# Side-chain substitutions in a minibinder against an HMA domain-containing protein

## Sequences and site

Target, an HMA domain-containing protein from Bacteroidota: MVEVFKTNVQEVAISTMLIQKLLDRFKADKISFDLEDCDKVLRVEGDNFSPDEIIESVNSFGYNCEILAY

Starting binder, 94 residues: QQQQQQQQVQQLRQKLSQARTLSKEEMRELARQIYELKGEQLEEEAKRTGKNAKLKLSSSTAKLFSLFRQFRKVYKAKPGKPFSEEVIREIKKQ

The two are predicted to dock like this:
């Protein structure tokens, strides 16, 4: 399962920290940011994870996150 | 599997080059497919090289992403509206 999110994460250092935190907390295989995208896309791939909990976790670190609408 | 990925890259490039009007739902699904392809390619590269950092996409996939990001930027300015021929031509020059 792959889900993509719009974020406002702009710094590589922040994205690296968030990837580590999310991998530690969720049963996801791959987590990456595309900071070159205008929406700073977060990609989460795995067998079983909750998109709502991903959003809540990213928000808890002070960043916006929502399912990518388009 | 690499052969399948190259076919997916060509299909996605064709969809983008032909896009005049896409619904928000179609753009979202296209984004999902493109990012799924990225993940599959990076996973294959990680297995082949034994590395997790600074993994590189194939040249064709990198070009697909460059094109896709430009289309998304234009689409987000006017969602659901047809792209002008001039705008499409400018995006493809990049």
């Amino acid at each position: 399962m792959v889900e993509v999110f719009k974020t406002n994460v702009q710094e590589v250092a922040i994205s690296t920290m968030l990837i580590q935190k999310l991998l530690d907390r969720f049963k996801a295989d791959k987590i990456s940011f595309d900071l070159e995208d205008c929406d700073k896309v977060l990609r989460v791939e795995g067998d079983n994870f909750s998109p709502d909990e991903i959003i809540e976790s990213v928000n808890s670190f002070g960043y916006n996150c929502e399912i990518l609408a388009y | 599997q690499q052969q399948q990925q190259q076919q997916q890259v060509q299909q996605l490039r064709q969809k983008l080059s032909q896009a005049r009007t896409l619904s928000k739902e179609e753009m979202r699904e296209l984004a999902r497919q493109i990012y799924e392809l990225k993940g599959e390619q990076l996973e294959e590269e990680a297995k082949r090289t034994g590395k997790n950092a600074k993994l590189k996409l194939s040249s064709s996939t990198a070009k697909l992403f460059s094109l896709f990001r430009q289309f998304r930027k234009v689409y987000k300015a006017k969602p659901g509206k047809p792209f002008s021929e001039e705008v499409i031509r400018e995006i493809k020059k990049q």

The site spans strands of the target that carry Val2, Glu3, Val4, Lys30, Asp34, Val41 and Arg43, an acidic loop running from Glu36 to Asp39, and the C-terminal residues Leu68, Ala69 and Tyr70. Helix 2 of the binder lies across the strands and reaches the C-terminus, while helix 3 faces the acidic loop and Tyr70. All structures and effects on binding described here come from prediction, not from experiment. Each mutant is built on the running best and compared with it, and every substitution is in the binder.

## Helix 2 and the target's strands

Changing tyrosine 35 to lysine gives a predicted loss. The tyrosine packs against the target's Val4, Asp34 and Val41 and hydrogen bonds to Asp34, whereas the mutant has no reliable placement on the target. Lysine could in principle pair with the aspartate, but its slender chain is probably a poor replacement for a ring resting on valines.

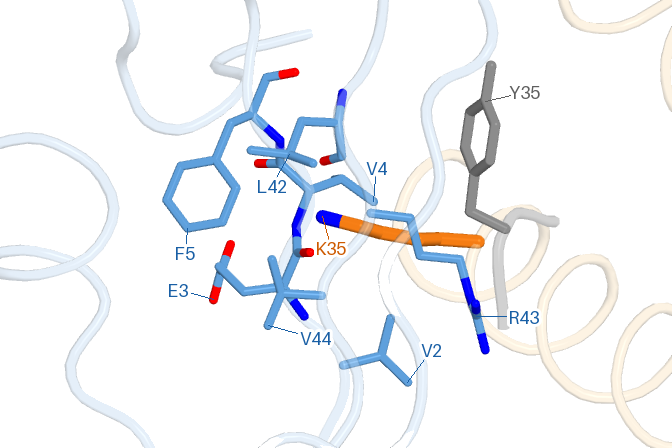
Tyrosine 35 to lysine, overlaid on the earlier pose near the target's Val2, Val4 and Arg43, with the old side chain gray, the new one orange and target residues blue. Each close-up shows one of several predicted models, with close polar atoms joined by dashes; a bond that most other predictions lack is treated as absent in the text.

Lysine 38 to arginine brings a predicted gain and becomes the running best. The lysine only grazes the target's Phe33 and Asp34. Arginine packs on Asp34 and hydrogen bonds to the Phe33 backbone, which suggests that its longer reach suits the strand in this pose.

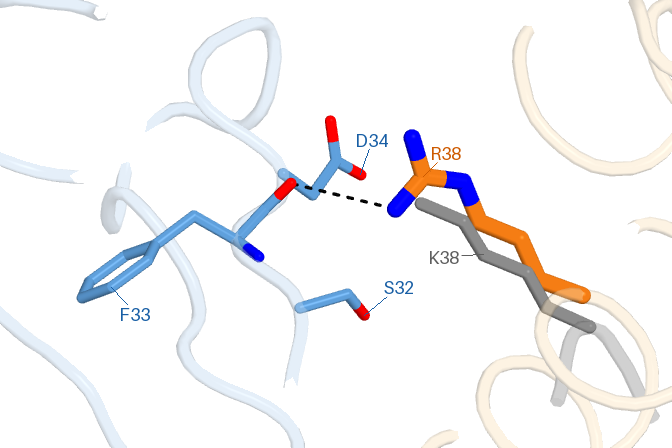
Lysine 38 to arginine beside the target's Ser32, Phe33 and Asp34.

## Helices 2 and 3 across the site

Together, arginine 28 to phenylalanine, glutamate 43 to arginine, arginine 72 to glutamine and tyrosine 75 to leucine produce a large predicted loss. The pose becomes uncertain. The binder gives up the salt bridges from Arg28 to the target's Glu3 and from Arg72 to Asp37 and Asp39, and places a positive charge where Glu43 met the target's Lys30. Each could contribute, but none is isolated.

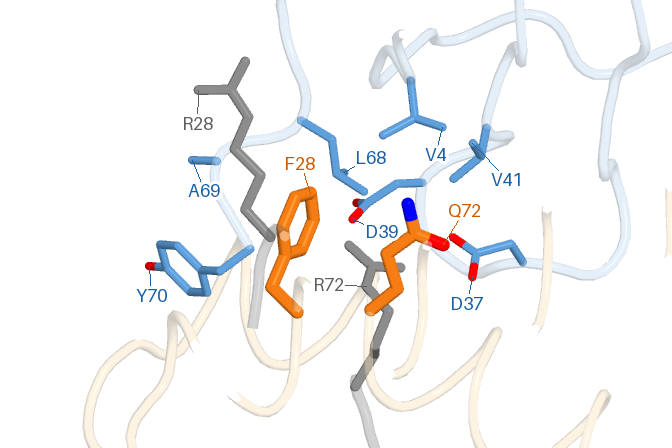
Arginine 72 to glutamine and arginine 28 to phenylalanine, overlaid on the earlier pose near the target's Asp37, Asp39, Leu68 and Tyr70.

The next mutant combines lysine 24 to arginine, glutamate 36 to leucine, phenylalanine 65 to aspartate and arginine 72 to leucine, and the predicted loss is large. No dependable complex emerges. Leucine cannot reproduce the salt bridges of Arg72, and the new aspartate replaces a ring that skimmed the target's Asp34, possibly adding repulsion. Contacts of Lys24 with the target's Tyr70 and of Glu36 with its Val2 are also at stake.

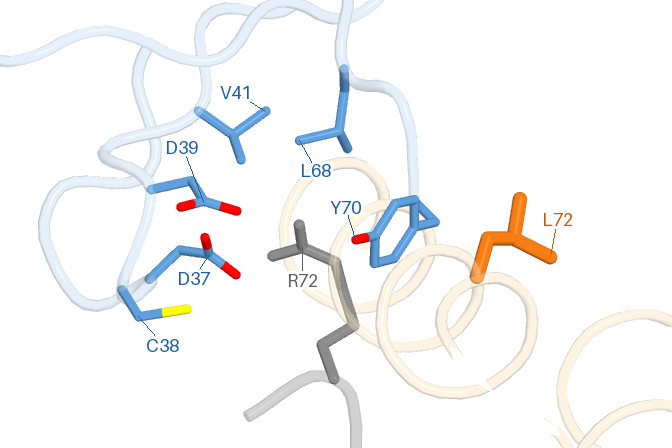
Arginine 72 to leucine, overlaid on the earlier pose near the target's Asp37, Asp39, Leu68 and Tyr70.

Threonine 49 to glutamate results in a predicted loss. This helix 2 threonine has no lasting contact with the target, so the contacts do not explain why the mutant's pose is uncertain.

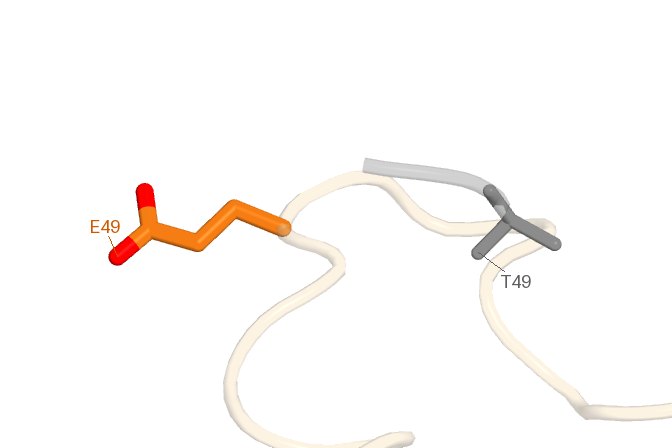
Threonine 49 to glutamate, overlaid on the earlier pose, with no target residue close enough to draw.

A predicted loss follows from arginine 69 to lysine. The arginine forms salt bridges with the target's Asp34 and Glu36 and packs along Glu36 and Asp37, while the lysine mutant does not settle into a clear pose. Since the charge is preserved, the broad guanidinium group, which can engage several carboxylates at once, may be what matters.

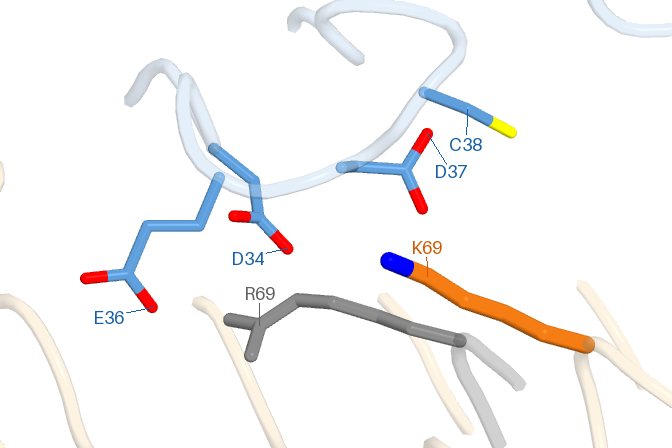
Arginine 69 to lysine near the target's Asp34, Glu36, Asp37 and Cys38.

Lysine 24 to arginine, made alone, causes a large predicted loss. The lysine packs on the target's Tyr70, and the mutant cannot be placed with confidence. Arginine usually sits well against an aromatic ring, so this contact offers no clear explanation.

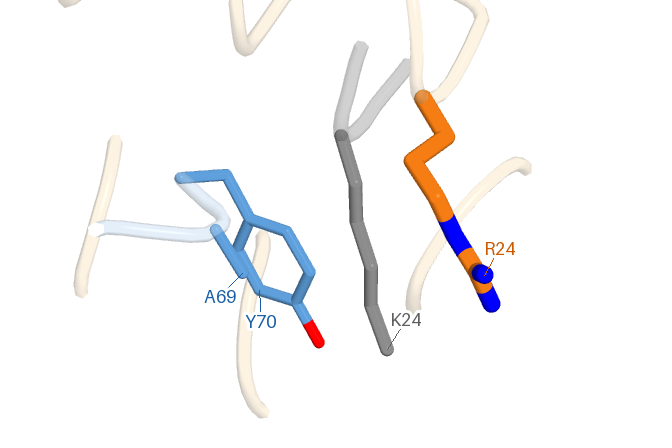
Lysine 24 to arginine beside the target's Ala69 and Tyr70.

For glutamate 43 to lysine, the prediction is a loss. Both side chains pack on the target's Lys30, but the substitution puts two positive charges side by side. Repulsion is the likely cost, and it may also have affected the earlier mutant with arginine here.

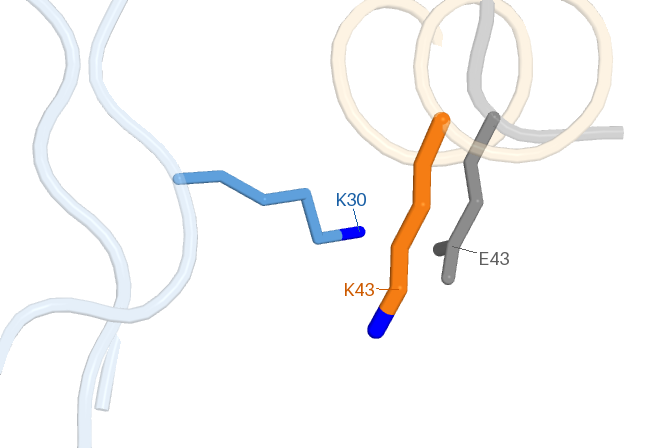
Glutamate 43 to lysine beside the target's Lys30.

## The central strands, acidic loop and C-terminus

Glutamate 36 to threonine, arginine 38 back to lysine and tyrosine 75 to leucine jointly yield a predicted gain, and all are carried forward. Position 36 trades packing on the target's Val2 for packing and a hydrogen bond with Arg43. Lys38 gives up the Phe33 backbone but forms salt bridges with Asp34 and Asp37, and Leu75 keeps the contact with Tyr70.

The wider interface shifts too. The binder's Tyr35 leaves Val4 and Asp34, while its Lys24, Arg28 and Ala31 make new contacts with Tyr70, Ile67 and Leu68, respectively. No single substitution can be credited, and the better residue at position 38 appears to depend on its surroundings.

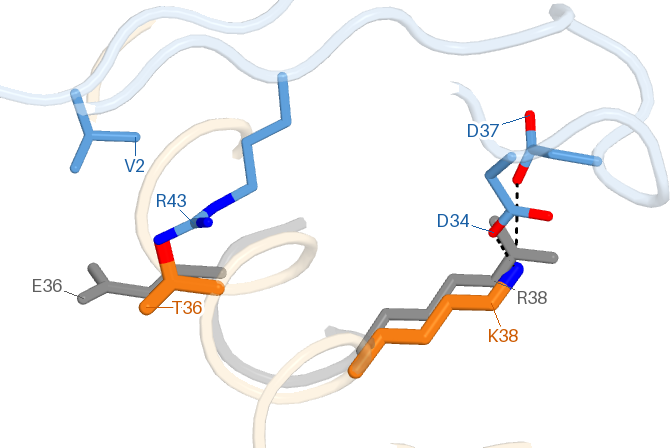
Arginine 38 to lysine and glutamate 36 to threonine near the target's Val2, Asp34, Asp37 and Arg43, with the old binder overlaid on the new pose.

With arginine 32 to serine, phenylalanine 68 to glutamine and arginine 72 to glutamine, there is a large predicted loss. The binding mode is left unresolved. Arg32 had hydrogen bonded to the target's Val2 backbone and paired with Glu3, and Arg72 had paired with Asp39, so the neutral replacements remove salt bridges on both helices. The binder's Phe68 has no persistent target contact, although it might support the fold.

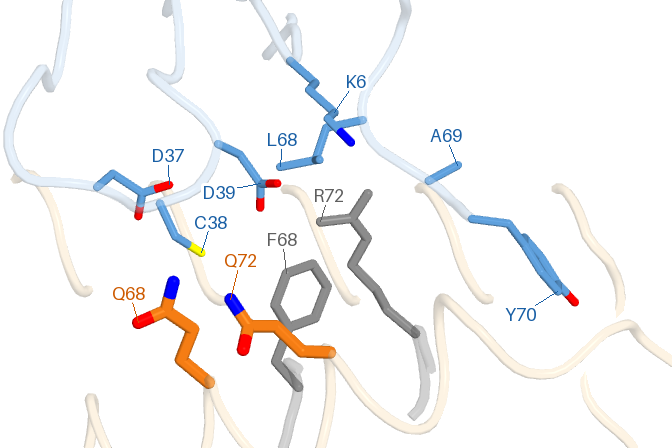
Arginine 72 to glutamine and phenylalanine 68 to glutamine, overlaid on the earlier pose near the target's Lys6, Asp39, Leu68 and Tyr70.

Leucine 22 to tyrosine, arginine 32 to leucine and arginine 72 to tryptophan lead to a large predicted loss. Again the pose is unreliable, and the same salt bridges are removed, this time in favor of hydrophobic side chains. Leu22 had bonded to the target's Tyr70 through its backbone, which a bulkier residue might displace. The individual effects cannot be separated.

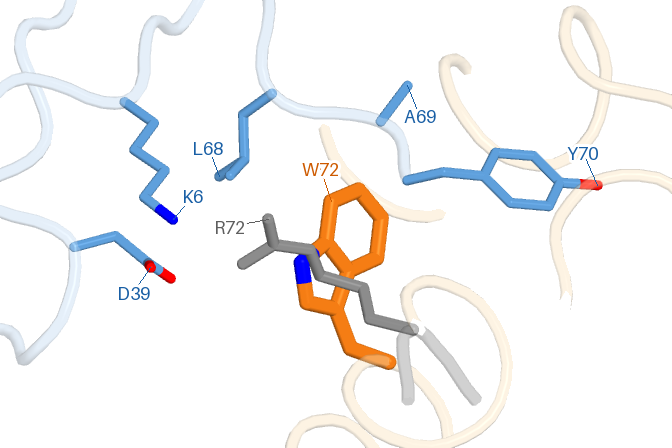
Arginine 72 to tryptophan, overlaid on the earlier pose near the target's Lys6, Asp39, Leu68 and Tyr70.

Leucine 42 to arginine gives a predicted gain and joins the running best. The leucine has no regular partner on the target, whereas arginine forms a salt bridge with Asp34. Because the substitution is made alone, it is good evidence that a long, positive side chain here suits the acidic patch.

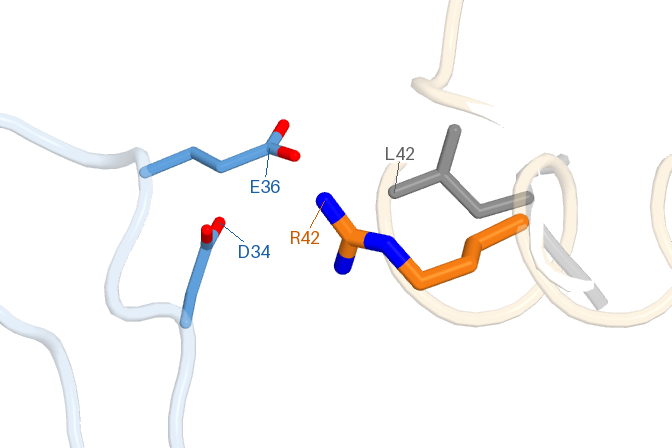
Leucine 42 to arginine near the target's Asp34 and Glu36.

The combination of lysine 24 to serine, arginine 32 to lysine and arginine 72 to histidine registers a predicted loss. Lys32 preserves the bonds to the target's Val2 and Glu3 and adds packing on Val4. Ser24, however, exchanges packing on Ala69 and Tyr70 for a hydrogen bond to the Tyr70 backbone, and His72 rests on Tyr70 without keeping Asp39 or Leu68. The binder also loses its Thr36 hydrogen bond and its packing from Arg28 and Ala31 onto Ile67 and Leu68. New contacts from Ala31 to Tyr70 and from Tyr35 to Val4 apparently do not compensate.

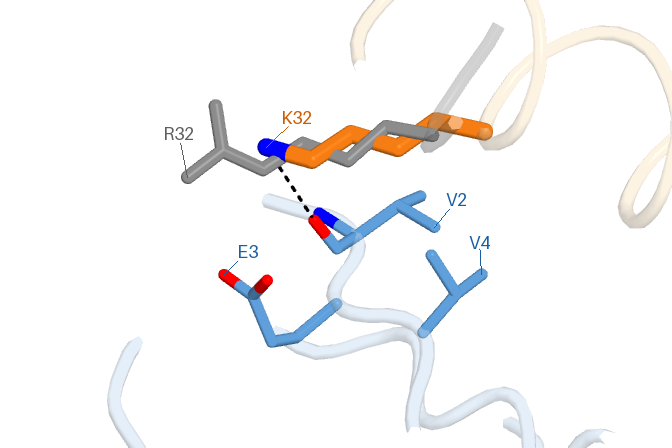
Arginine 32 to lysine beside the target's Val2, Glu3 and Val4.

A large predicted loss accompanies serine 23 to alanine, arginine 28 to glutamate and lysine 38 to arginine. No convincing pose is found. Ser23 only brushed the target's Tyr70, but Arg28 paired with Glu3 and Lys38 with Asp34 and Asp37. Reversing the charge opposite Glu3 is the most plausible cause, though it is not tested alone.

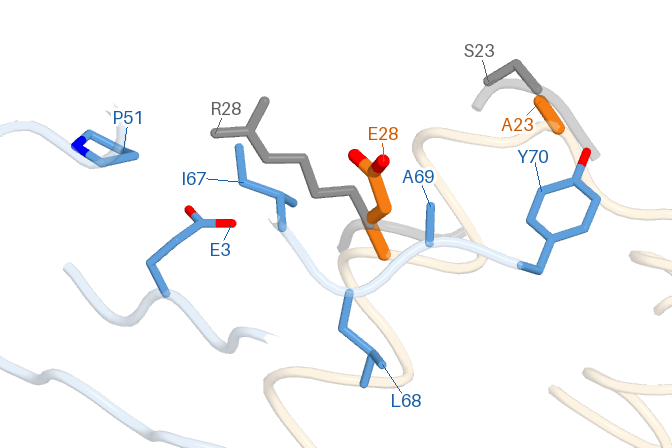
Arginine 28 to glutamate and serine 23 to alanine near the target's Glu3, Ile67, Ala69 and Tyr70.

Lysine 24 to arginine, glycine 39 to leucine, arginine 72 to methionine and lysine 76 to arginine together give a predicted gain, making this mutant the running best. Arg24 keeps the packing on the target's Ala69 and Tyr70, and Leu39 reaches Arg43, which glycine did not. Met72 packs on Leu68 and Tyr70 and removes a positive charge near the target's Lys6. Arg76, still near Lys6, takes over the salt bridge with Asp39, and the binder's Met27 gains a contact with Ala69.

This handover may explain why replacing Arg72 is tolerated here, although the credit belongs to the whole set. Arg24, costly on its own in an earlier background, is also accommodated.

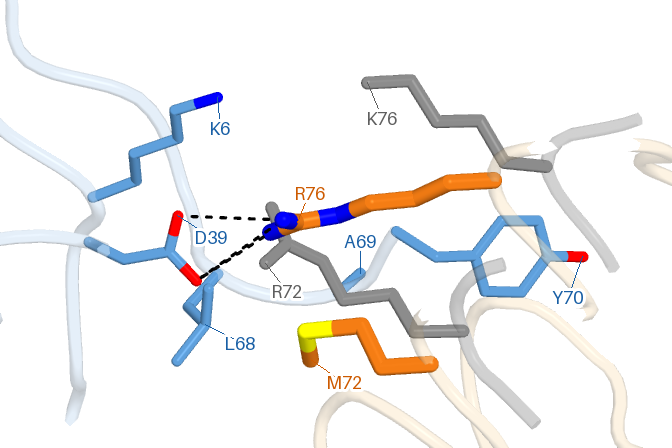
Arginine 72 to methionine and lysine 76 to arginine near the target's Lys6, Asp39, Leu68 and Tyr70.

## The binder's loops and helix 4

Glutamate 85 to proline shows a predicted loss. Neither residue makes a sustained contact with the target. Proline lacks a backbone amide hydrogen and may disturb helix 4, which would be an indirect effect.

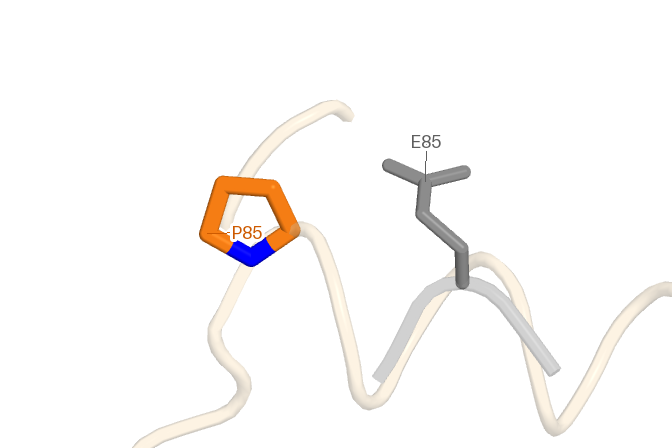
Glutamate 85 to proline, with the old binder overlaid on the new pose and no target residue close enough to draw.

Leucine 55 to phenylalanine leaves predicted binding essentially unchanged and is not kept. The loop leucine has no stable target contact, and the ring only just reaches the target's Glu36, probably too lightly to matter.

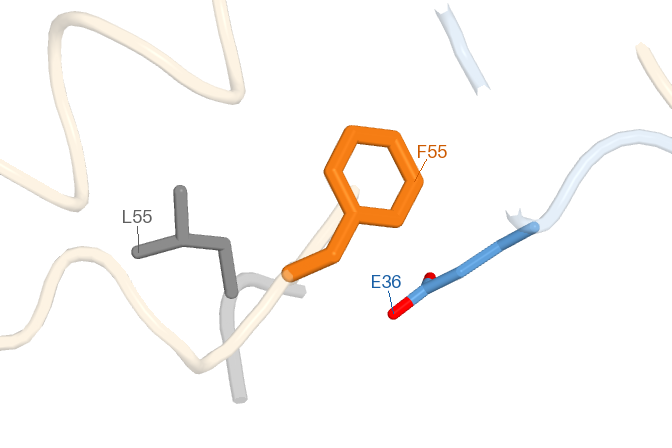
Leucine 55 to phenylalanine near the target's Glu36.

Threonine 21 to leucine returns a predicted loss. Neither side chain engages the target consistently, and the only new contact is between the binder's Arg69 and the target's Cys38. The contacts do not account for the result.

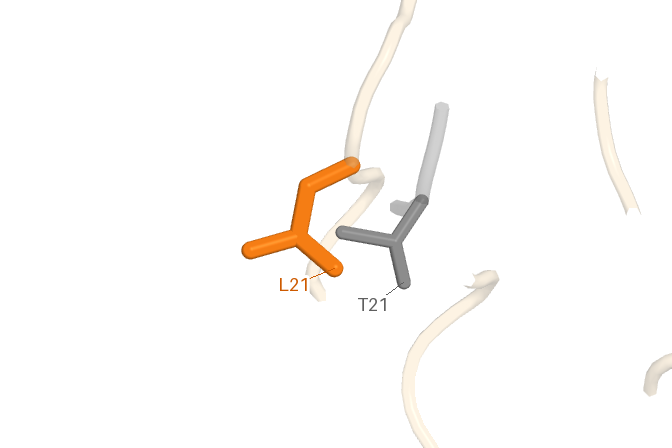
Threonine 21 to leucine, with the old binder overlaid on the new pose and no target residue close enough to draw.

## The complete interface

The overall best design carries Arg24, Thr36, Leu39, Arg42, Met72, Leu75 and Arg76, with position 38 restored to lysine. It represents a large predicted gain over the start, and its interface is modelled with confidence.

Final binder: QQQQQQQQVQQLRQKLSQARTLSREEMRELARQIYTLKLEQREEEAKRTGKNAKLKLSSSTAKLFSLFRQFMKVLRAKPGKPFSEEVIREIKKQ

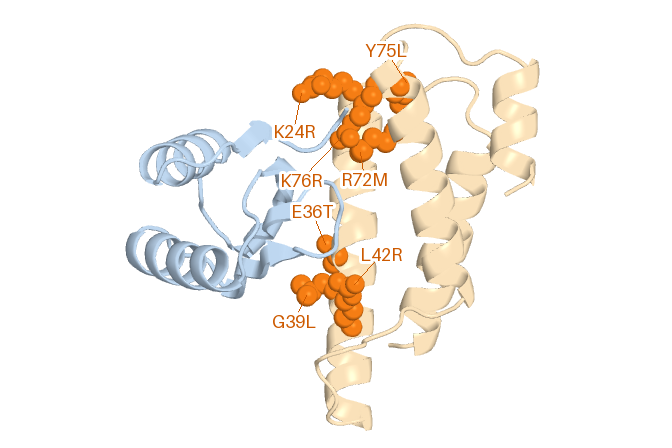
The final complex, with the target pale blue, the binder pale orange and side chains that differ from the start as orange spheres.

The predictions favor long, positive side chains facing the target's carboxylates. The binder's Arg28 and Arg32 meet Glu3, while Lys38, Arg42, Arg69 and Arg76 share Asp34, Glu36, Asp37 and Asp39. Lysine and arginine are not freely interchangeable: arginine is preferred at 69, and the choice at 24 and 38 seems to depend on context. Opposite the target's Lys30, position 43 does better with glutamate.

The target's C-terminal Leu68, Ala69 and Tyr70 suit nonpolar packing, supplied by the binder's Met27, Ala31, Met72 and Leu75 and by the long side chains at 24 and 76. In the center, the models favor the ring of Tyr35 against Asp37, Val41 and Leu68, with Thr36 and Leu39 on the target's Arg43.

The predictions argue against lysine at 35, a positive charge at 43 and proline at 85. On the weaker evidence of combined substitutions, they also disfavor removing the positive charge at 28 or 32, or replacing Arg72 without providing another partner for the target's Asp39.